Mutating a helical minibinder against a bacterial glutathione peroxidase

The binder covers a patch of loops and helices on a bacterial glutathione peroxidase. A leucine, prolines, a methionine and a tryptophan offer nonpolar surface there, with glutamine, asparagine and acidic side chains among them. The binder is an 82-residue minibinder that meets this patch with three helices.

Target sequence: MSDSESPVVLTGTMNRLNGSPQDLGEFLGNVTLVVNTASKCGLTPQFEGLQAIYSQKKEEGFTVLGFPANDFMEQEPGSTDEIAEFCQINYGVEFPMFEKTTVVGEEANPLFASLADLSEQPEWNFAKYLIDRDGRLVAKFPAPMNPDDEELVTAIEEALSA

Starting binder sequence: MLSKKEKRWFRVYSKYTIKDRKQKIKEILEEIKEPKEILKRIEKNLGTAQAKKEAREFKELIEYLEAAVKMLRAMIKAGIEQ

Predicted starting complex, target first:
Amino acid sequence: MSDSESPVVLTGTMNRLNGSPQDLGEFLGNVTLVVNTASKCGLTPQFEGLQAIYSQKKEEGFTVLGFPANDFMEQEPGSTDEIAEFCQINYGVEFPMFEKTTVVGEEANPLFASLADLSEQPEWNFAKYLIDRDGRLVAKFPAPMNPDDEELVTAIEEALSA
Amino acid sequence: MLSKKEKRWFRVYSKYTIKDRKQKIKEILEEIKEPKEILKRIEKNLGTAQAKKEAREFKELIEYLEAAVKMLRAMIKAGIEQ
């Protein structure tokens, strides 16, 4: 409905992979793609596409927030240091990554609980949520949709131009 | 010619050793079991638009994972190494 009436979902503090607290409100002003991730998943090559679109559009005020989650098949078993090393070494990930968290069910962290209320919870690893510059949910995109899919790229570009 | 998805898979998996590709295939084949079971349960009752949407999403996920296995197997057969 009207975006001015939608709740702001980029609120509160969550820890980065290095343990540093990050106020999610600091991402306001950016168009943000929130993604629940896993390092041991068949969809993990999507990290390359996520990094590519981040690199292409970060100067326009775009970011990706990656949330490692073990909810689906325990496909993120490693420690935060191991997750950080994996992402950096294998995909050169430069967008913000957060410490491992729960993204579905009653124990979902506050961000994913809000996203589930406004839309639906992640169906699998690499579900994607587009957040506008005011911190409001625009749309959810399904896990198998690659980051370079025309529908997703168009939605990102529209949000950037708004 | 290769789709954007296939080009990305090729770039990523060309960096794997043959041993690592075989291991990834095993992981994906284990992973795909749960979406297949979920799809079976949803397909027993497709009476709502939401159930139909969910079924389509899990079908797409399963197809994605099957295509990744097919690419990995083709790369192993071709002897592609980093």
């Amino acid at each position: 409905m009207s975006d001015s009436e939608s709740p702001v979902v980029l609120t509160g503090t969550m820890n980065r992979l290095n343990g540093s607290p990050q106020d999610l409100g600091e991402f306001l002003g950016n168009v943000t793609l929130v993604v629940n991730t896993a390092s041991k998943c068949g969809l993990t090559p999507q990290f390359e596409g996520l990094q590519a679109i981040y690199s292409q559009k970060k100067e326009e005020g775009f970011t990706v927030l990656g949330f490692p989650a073990n909810d689906f098949m325990e496909q993120e078993p490693g420690s935060t240091d191991e997750i950080a090393e994996f992402c950096q070494i294998n995909y050169g990930v430069e967008f913000p990554m957060f410490e491992k968290t729960t993204v579905v069910g009653e124990e979902a962290n506050p961000l994913f609980a809000s996203l589930a209320d406004l839309s639906e919870q992640p169906e699998w690893n690499f579900a994607k949520y587009l957040i506008d510059r005011d911190g409001r949910l625009v749309a959810k995109f399904p896990a198998p949709m690659n980051p370079d899919d025309e529908e997703l790229v168009t939605a990102i570009e529209e949000a950037l131009s708004a | 010619m290769l789709s954007k998805k296939e080009k990305r898979w090729f770039r990523v998996y060309s960096k794997y050793t043959i041993k690592d590709r075989k291991q990834k295939i095993k992981e994906i084949l284990e992973e795909i079991k749960e979406p297949k079971e979920i799809l079976k349960r949803i397909e027993k009752n497709l009476g709502t638009a939401q159930a139909k949407k969910e079924a389509r999403e899990f079908k797409e996920l399963i197809e994605y994972l099957e295509a990744a296995v097919k690419m990995l197997r083709a790369m192993i057969k071709a002897g592609i190494e980093q």

Nothing here comes from a measurement; every structure and outcome is computed.

At the start, binder helix 1 lies over target Pro45 and Glu48, helix 2 over Gly42, Met73 and Trp124, and helix 3 over Leu43, Glu120 and Pro144. Each design is made from, and compared with, the best one so far, called the template.

Design 1. If valine in place of binder Pro35 is tested, it should come out far behind the template. Pro35, in helix 2, rests against target Trp124. With valine the binder has no reliable placement on the target, so there are no new contacts to explain the drop. The starting binder remains the template.

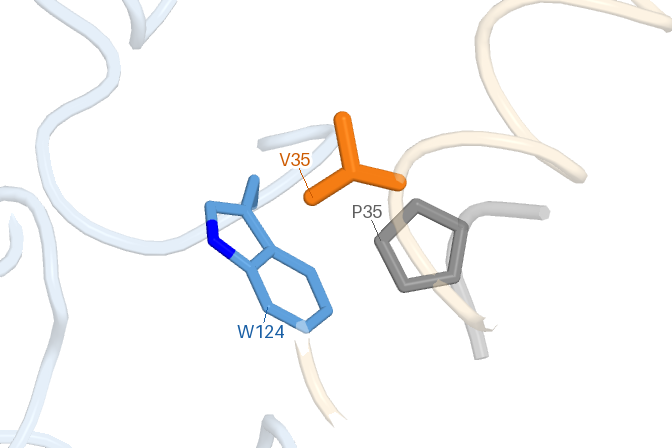
Valine in place of binder Pro35 beside target Trp124, with the old side chain gray, the new one orange and the target's residues blue. In every panel, a dashed line is a polar contact in that particular model; the discussion ignores those that don't recur across predictions.

Design 2. Today's mutation is lysine in place of binder Leu65, and the predicted call is that it greatly reduces binding. From helix 3, the leucine covers target Gly42 and Leu43, while the lysine variant cannot be positioned with confidence. A charged amine is probably a poor match for a spot that offers backbone and hydrocarbon. Leu65 stays.

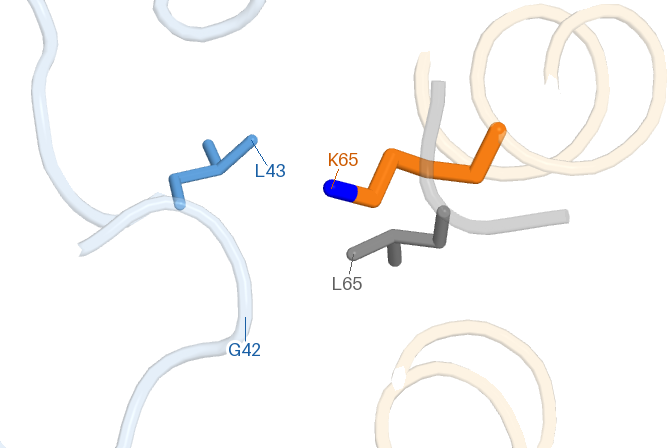
Lysine in place of binder Leu65, with target Gly42 and Leu43.

Design 3. With phenylalanine in place of binder Glu30, histidine in place of Glu34 and phenylalanine in place of Tyr64, the complex shows severely impaired predicted binding. In the template, Glu30 grazes target Met73 and Glu34 lies against Met73 and Trp124, both from helix 2. Binder Tyr64, in helix 3, packs against target Leu43 and Pro144 and hydrogen-bonds to Asn146. The variant gives no trustworthy pose. Losing the tyrosine hydroxyl may matter, but the mutations cannot be separated, and none is kept.

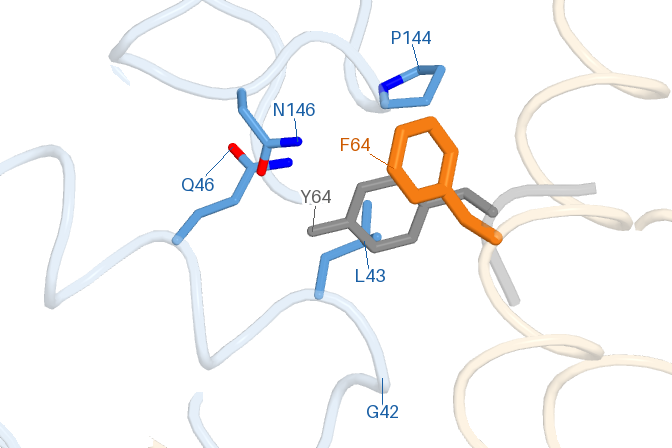
Phenylalanine in place of binder Tyr64, with target Gly42, Leu43, Gln46, Pro144 and Asn146.

Design 4. Alanine in place of binder Glu30, asparagine in place of Pro35 and histidine in place of Gln50 are worth a look, because together they are predicted to impair binding. Position 30 still skims target Met73, and position 35 still meets Trp124. In helix 3, His50 loses the hydrogen bond that glutamine makes to target Glu120. Binder Glu31 also shifts its packing from target Cys41 and Gln75 to Met73, and binder Leu65 comes off Leu43. The cost may be spread across these changes, and the template stands.

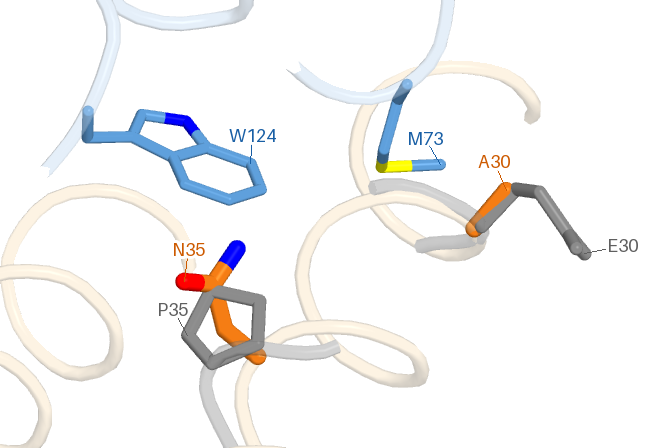
Asparagine in place of binder Pro35 and alanine in place of Glu30, with target Met73 and Trp124.

Design 5. Basically, methionine in place of binder Lys24, glutamine in place of Glu31 and glycine in place of Phe58 push predicted binding downward. Glu31, in helix 2, hydrogen-bonds to target Gln75, Trp124 and the Gly42 backbone, whereas Gln31 only leans on Trp124. Positions 24 and 58 give up faint contacts, and binder Glu34 leaves target Met73 and Trp124. A new hydrogen bond from binder Tyr16 to target Tyr91 does not appear to compensate. The lost polar network is a likely cause, though glycine could also loosen helix 3. The set is dropped.

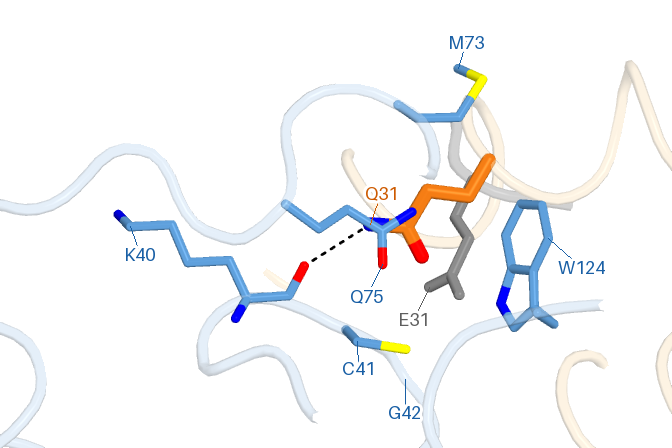
Glutamine in place of binder Glu31, with target Lys40, Cys41, Gly42, Met73, Gln75 and Trp124.

Design 6. In this model, lysine in place of binder Glu37, alanine in place of Glu60 and isoleucine in place of Leu61 appear to leave the binder better at binding the target. In helix 3, Ala60 settles against target Pro144, which the glutamate hardly reaches. Ile61 keeps the leucine's contact with target Trp124 and trades Leu43 for Pro144. Position 37, in helix 2, has no lasting contact either way. Closer nonpolar packing may help, as may less negative charge near an acidic target, but no single mutation can take the credit. All three enter the template.

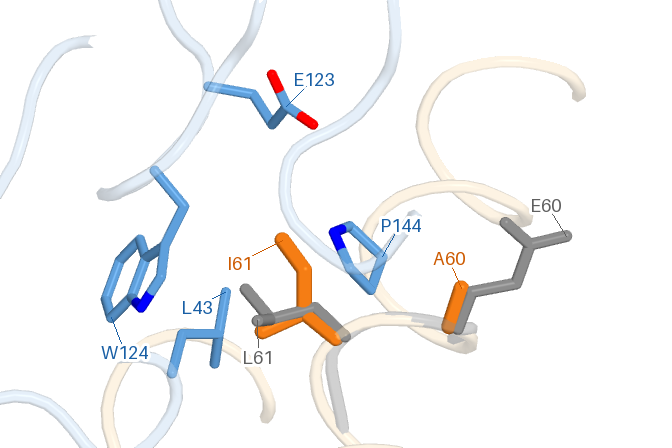
Isoleucine in place of binder Leu61 and alanine in place of Glu60, with target Leu43, Glu123, Trp124 and Pro144.

Design 7. If arginine in place of binder Gln50 is tested, it should come out about level with the template. Gln50 now only brushes target Glu120, and the arginine finds no stable partner. An opposite charge nearby seems to be of little use when no salt bridge forms. Gln50 is retained.

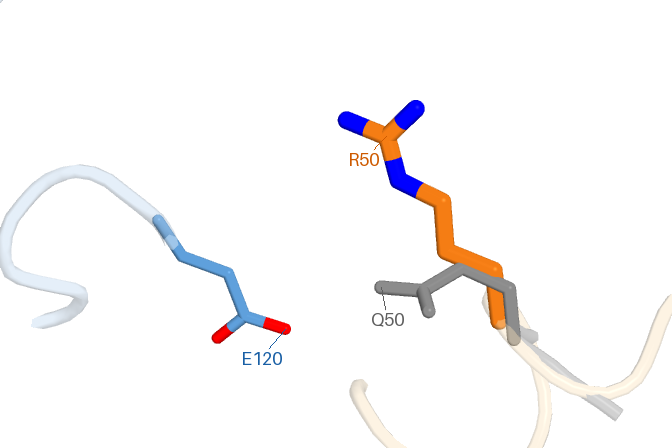
Arginine in place of binder Gln50, with target Glu120.

Design 8. Next is glutamine in place of binder Glu31 on its own, and the predicted call is reduced binding. Gln31 still packs against target Cys41 and Gln75 and bonds to the Gly42 backbone, and it adds a bond to the Lys40 backbone. However, the hydrogen bonds to Gln75 and Trp124 disappear. The side chains are nearly the same size, which suggests that the site prefers a carboxylate, able to accept hydrogen bonds at both oxygens. Glu31 stays.

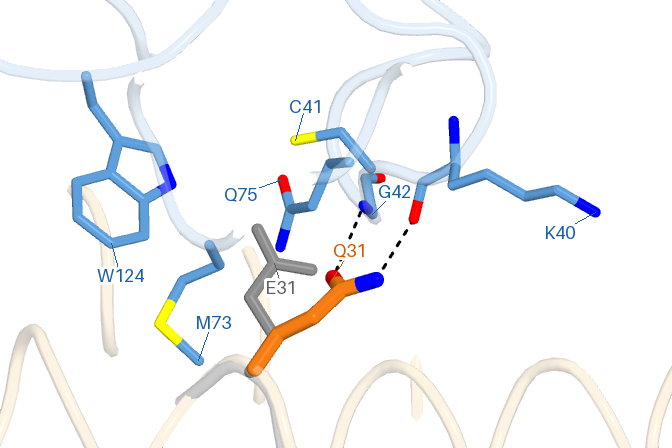
Glutamine in place of binder Glu31, among target Lys40, Cys41, Gly42, Met73, Gln75 and Trp124.

Design 9. With isoleucine in place of binder Val12, the complex shows essentially unchanged predicted binding. Both side chains reach from helix 1 to target Pro45, Glu48 and Tyr91, and binder Arg8 picks up a contact with Pro45. There seems to be room for the extra carbon but no reward for it, so valine is kept.

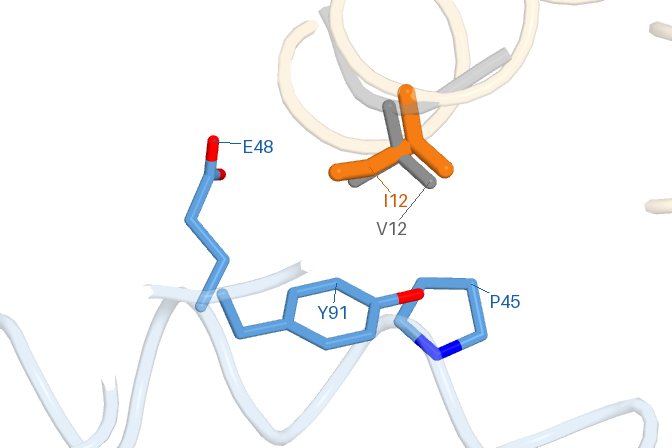
Isoleucine in place of binder Val12, with target Pro45, Glu48 and Tyr91.

Design 10. Methionine in place of binder Arg8 is worth a look, because it is predicted to improve binding. Arg8, in helix 1, forms salt bridges with target Glu48 and Asp148, while methionine lies against Pro45 and Asn146. Binder Lys4 gains a hydrogen bond to the target Asp148 backbone, and binder Tyr64 gains one to Gln46 along with packing on Asn146, although binder Ala60 slips off Pro144. A flexible nonpolar chain apparently seats this region well enough to outweigh the salt bridges. Met8 joins the template.

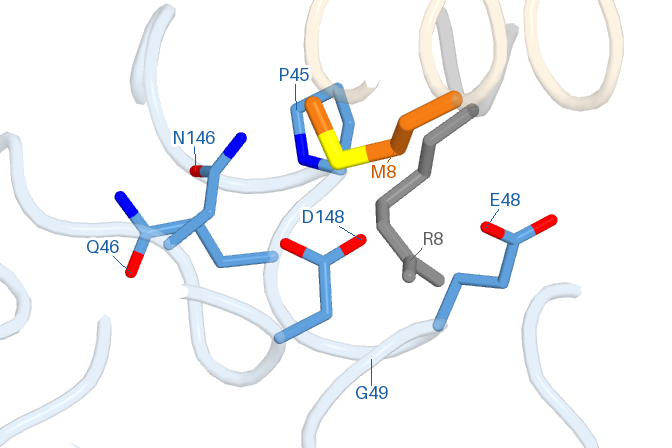
Methionine in place of binder Arg8, with target Pro45, Gln46, Glu48, Gly49, Asn146 and Asp148.

Design 11. Basically, phenylalanine in place of binder Met8 pushes predicted binding downward. The ring reaches the same target residues, Pro45 and Asn146, but binder Val12 loses target Glu48 and Tyr91, and binder Tyr13 loses Pro45. The bulky, rigid ring may prop the neighboring stretch of helix 1 away from the surface. Met8 stays.

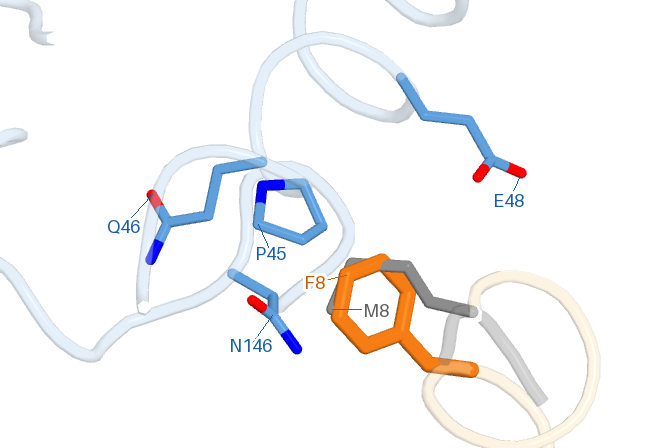
Phenylalanine in place of binder Met8, with target Pro45, Gln46, Glu48 and Asn146.

Design 12. In this model, tyrosine in place of binder Lys53 appears to leave the binder no better or worse at binding. The salt bridge from helix 3 to target Glu120 gives way to a hydrogen bond and packing with the same residue. Binder Glu57 also gains contact with target Glu123 and a salt bridge to Lys140. The exchange looks roughly even, and the template keeps lysine.

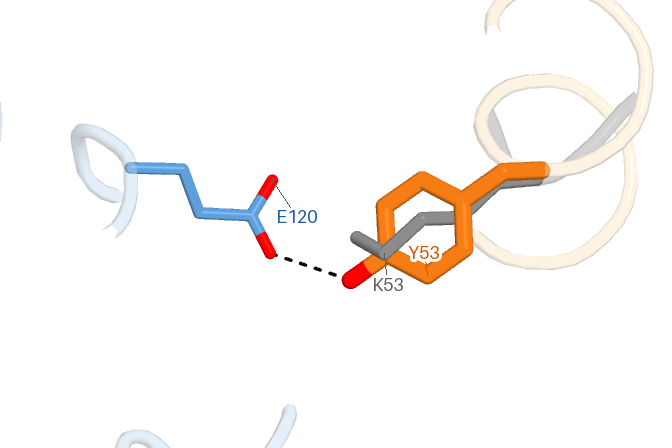
Tyrosine in place of binder Lys53, with target Glu120.

Design 13. If arginine in place of binder Lys15, glutamine in place of Glu34 and aspartate in place of Phe58 are tested together, they should come out behind the template. Arg15 loses a glancing contact with target Asn90, and Gln34 holds Met73 but releases Trp124. Phe58 packs against Trp124 in this template, whereas Asp58 makes no steady contact. Binder Glu57 gains contact with target Glu123, a like charge. Uncovering the tryptophan may contribute to the decline, and none of these mutations is carried forward.

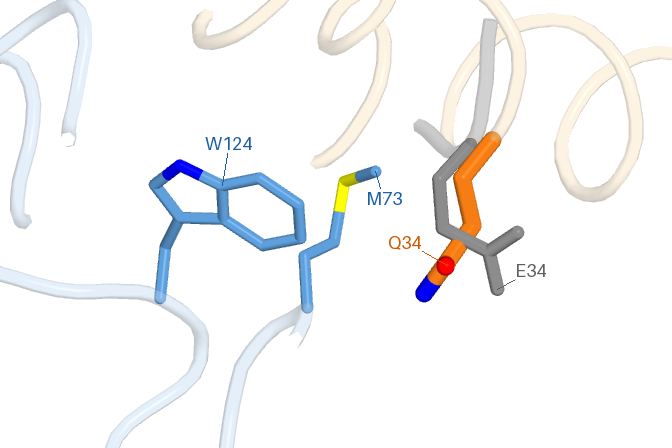
Glutamine in place of binder Glu34, with target Met73 and Trp124.

Design 14. For proline in place of binder Ile61, the predicted call is sharply reduced binding. Ile61 touches both target Trp124 and Pro144, and the proline variant has no dependable bound arrangement. Proline lacks the backbone hydrogen that a helix needs, so here it probably distorts helix 3 as well as removing the isoleucine's packing. Ile61 is retained.

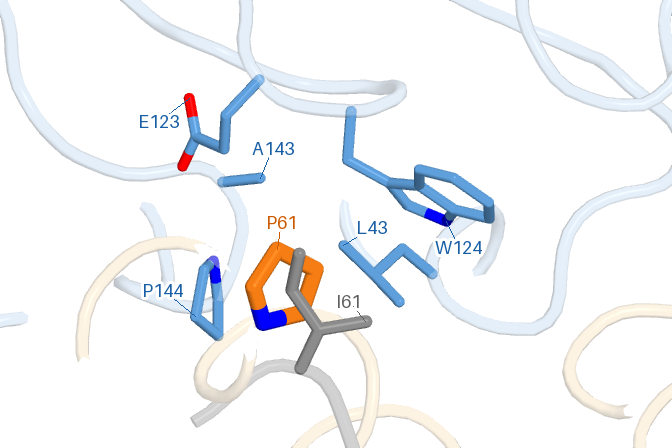
Proline in place of binder Ile61, laid onto the earlier design's pose, with target Leu43, Glu123, Trp124, Ala143 and Pro144.

Design 15. With valine in place of binder Tyr64, the complex shows greatly impaired predicted binding. Valine still meets target Leu43 and Pro144, but it no longer reaches Asn146 and cannot make the tyrosine's hydrogen bonds to Gln46 and Asn146. Binder Met8 also loses target Asn146, and binder Leu65 loses Leu43, which binder Trp9 now touches. Nonpolar contact alone seems insufficient at this position, and Tyr64 stays.

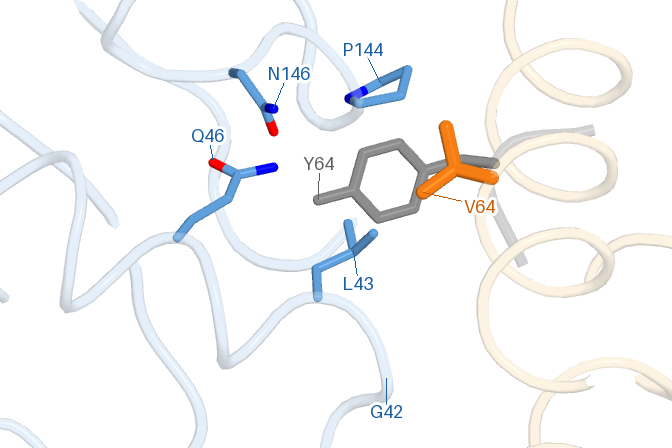
Valine in place of binder Tyr64, with target Gly42, Leu43, Gln46, Pro144 and Asn146.

Design 16. Valine in place of binder Pro35 is worth another look, because on the current template it is predicted to improve binding. Like proline, valine rests on target Trp124. Binder Glu31 and Ile38 now pack against that ring, while Glu34 and Phe58 leave it, and Glu31 gives up its packing on target Gln75. The same mutation fares far worse in design 1, so its effect seems to depend on the mutations adopted since, though the contacts do not show which. Val35 is kept.

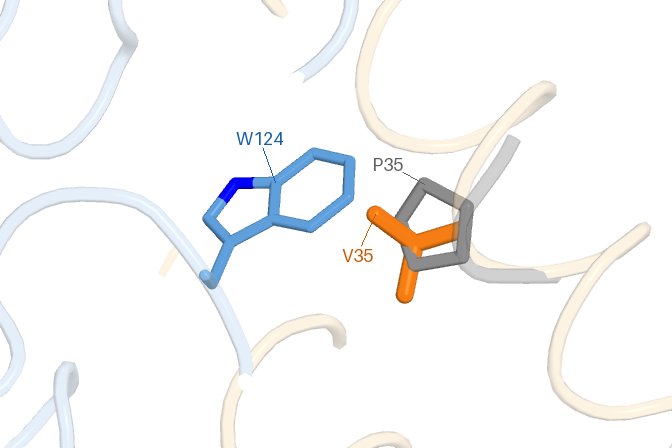
Valine in place of binder Pro35, with target Trp124.

Design 16 is the best overall. It carries methionine in place of Arg8, valine in place of Pro35, lysine in place of Glu37, alanine in place of Glu60 and isoleucine in place of Leu61. Its interface is modelled with confidence, and its predicted binding is far better than that of the starting binder.

Final binder sequence: MLSKKEKMWFRVYSKYTIKDRKQKIKEILEEIKEVKKILKRIEKNLGTAQAKKEAREFKAIIEYLEAAVKMLRAMIKAGIEQ

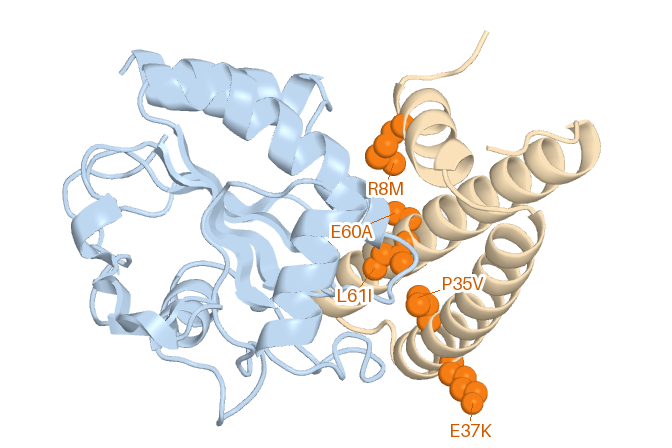
The whole final complex, with the target pale blue, the binder pale orange and the side chains that differ from the start as orange spheres.

Against this target, the predictions favor well-placed hydrogen bonds surrounded by nonpolar packing. The clearest polar anchors are glutamate at binder position 31, bonding to target Gly42, Gln75 and Trp124, and tyrosine at 64, covering Leu43 and Pro144 while bonding to Gln46 and Asn146.

Around them, the predictions favor flexible methionine at binder position 8 and valine or isoleucine at 12, both over target Pro45, and leucine at 65 over Gly42 and Leu43. Target Trp124 is covered by branched side chains at binder positions 35, 38 and 61. Valine at 35 is favored only on the later template, and isoleucine at 61 is supported as part of a set with Lys37 and Ala60. Positions 50 and 53, near target Glu120, look more forgiving, since arginine at 50 and tyrosine at 53 each make little difference.

The predictions argue against lysine at binder position 65, proline at 61, a rigid phenylalanine ring at 8, an amide at 31 and a short side chain such as valine at 64. They also suggest that salt bridges to the target's acidic residues need not be preserved at all costs: at position 8, a nonpolar side chain that fits does better.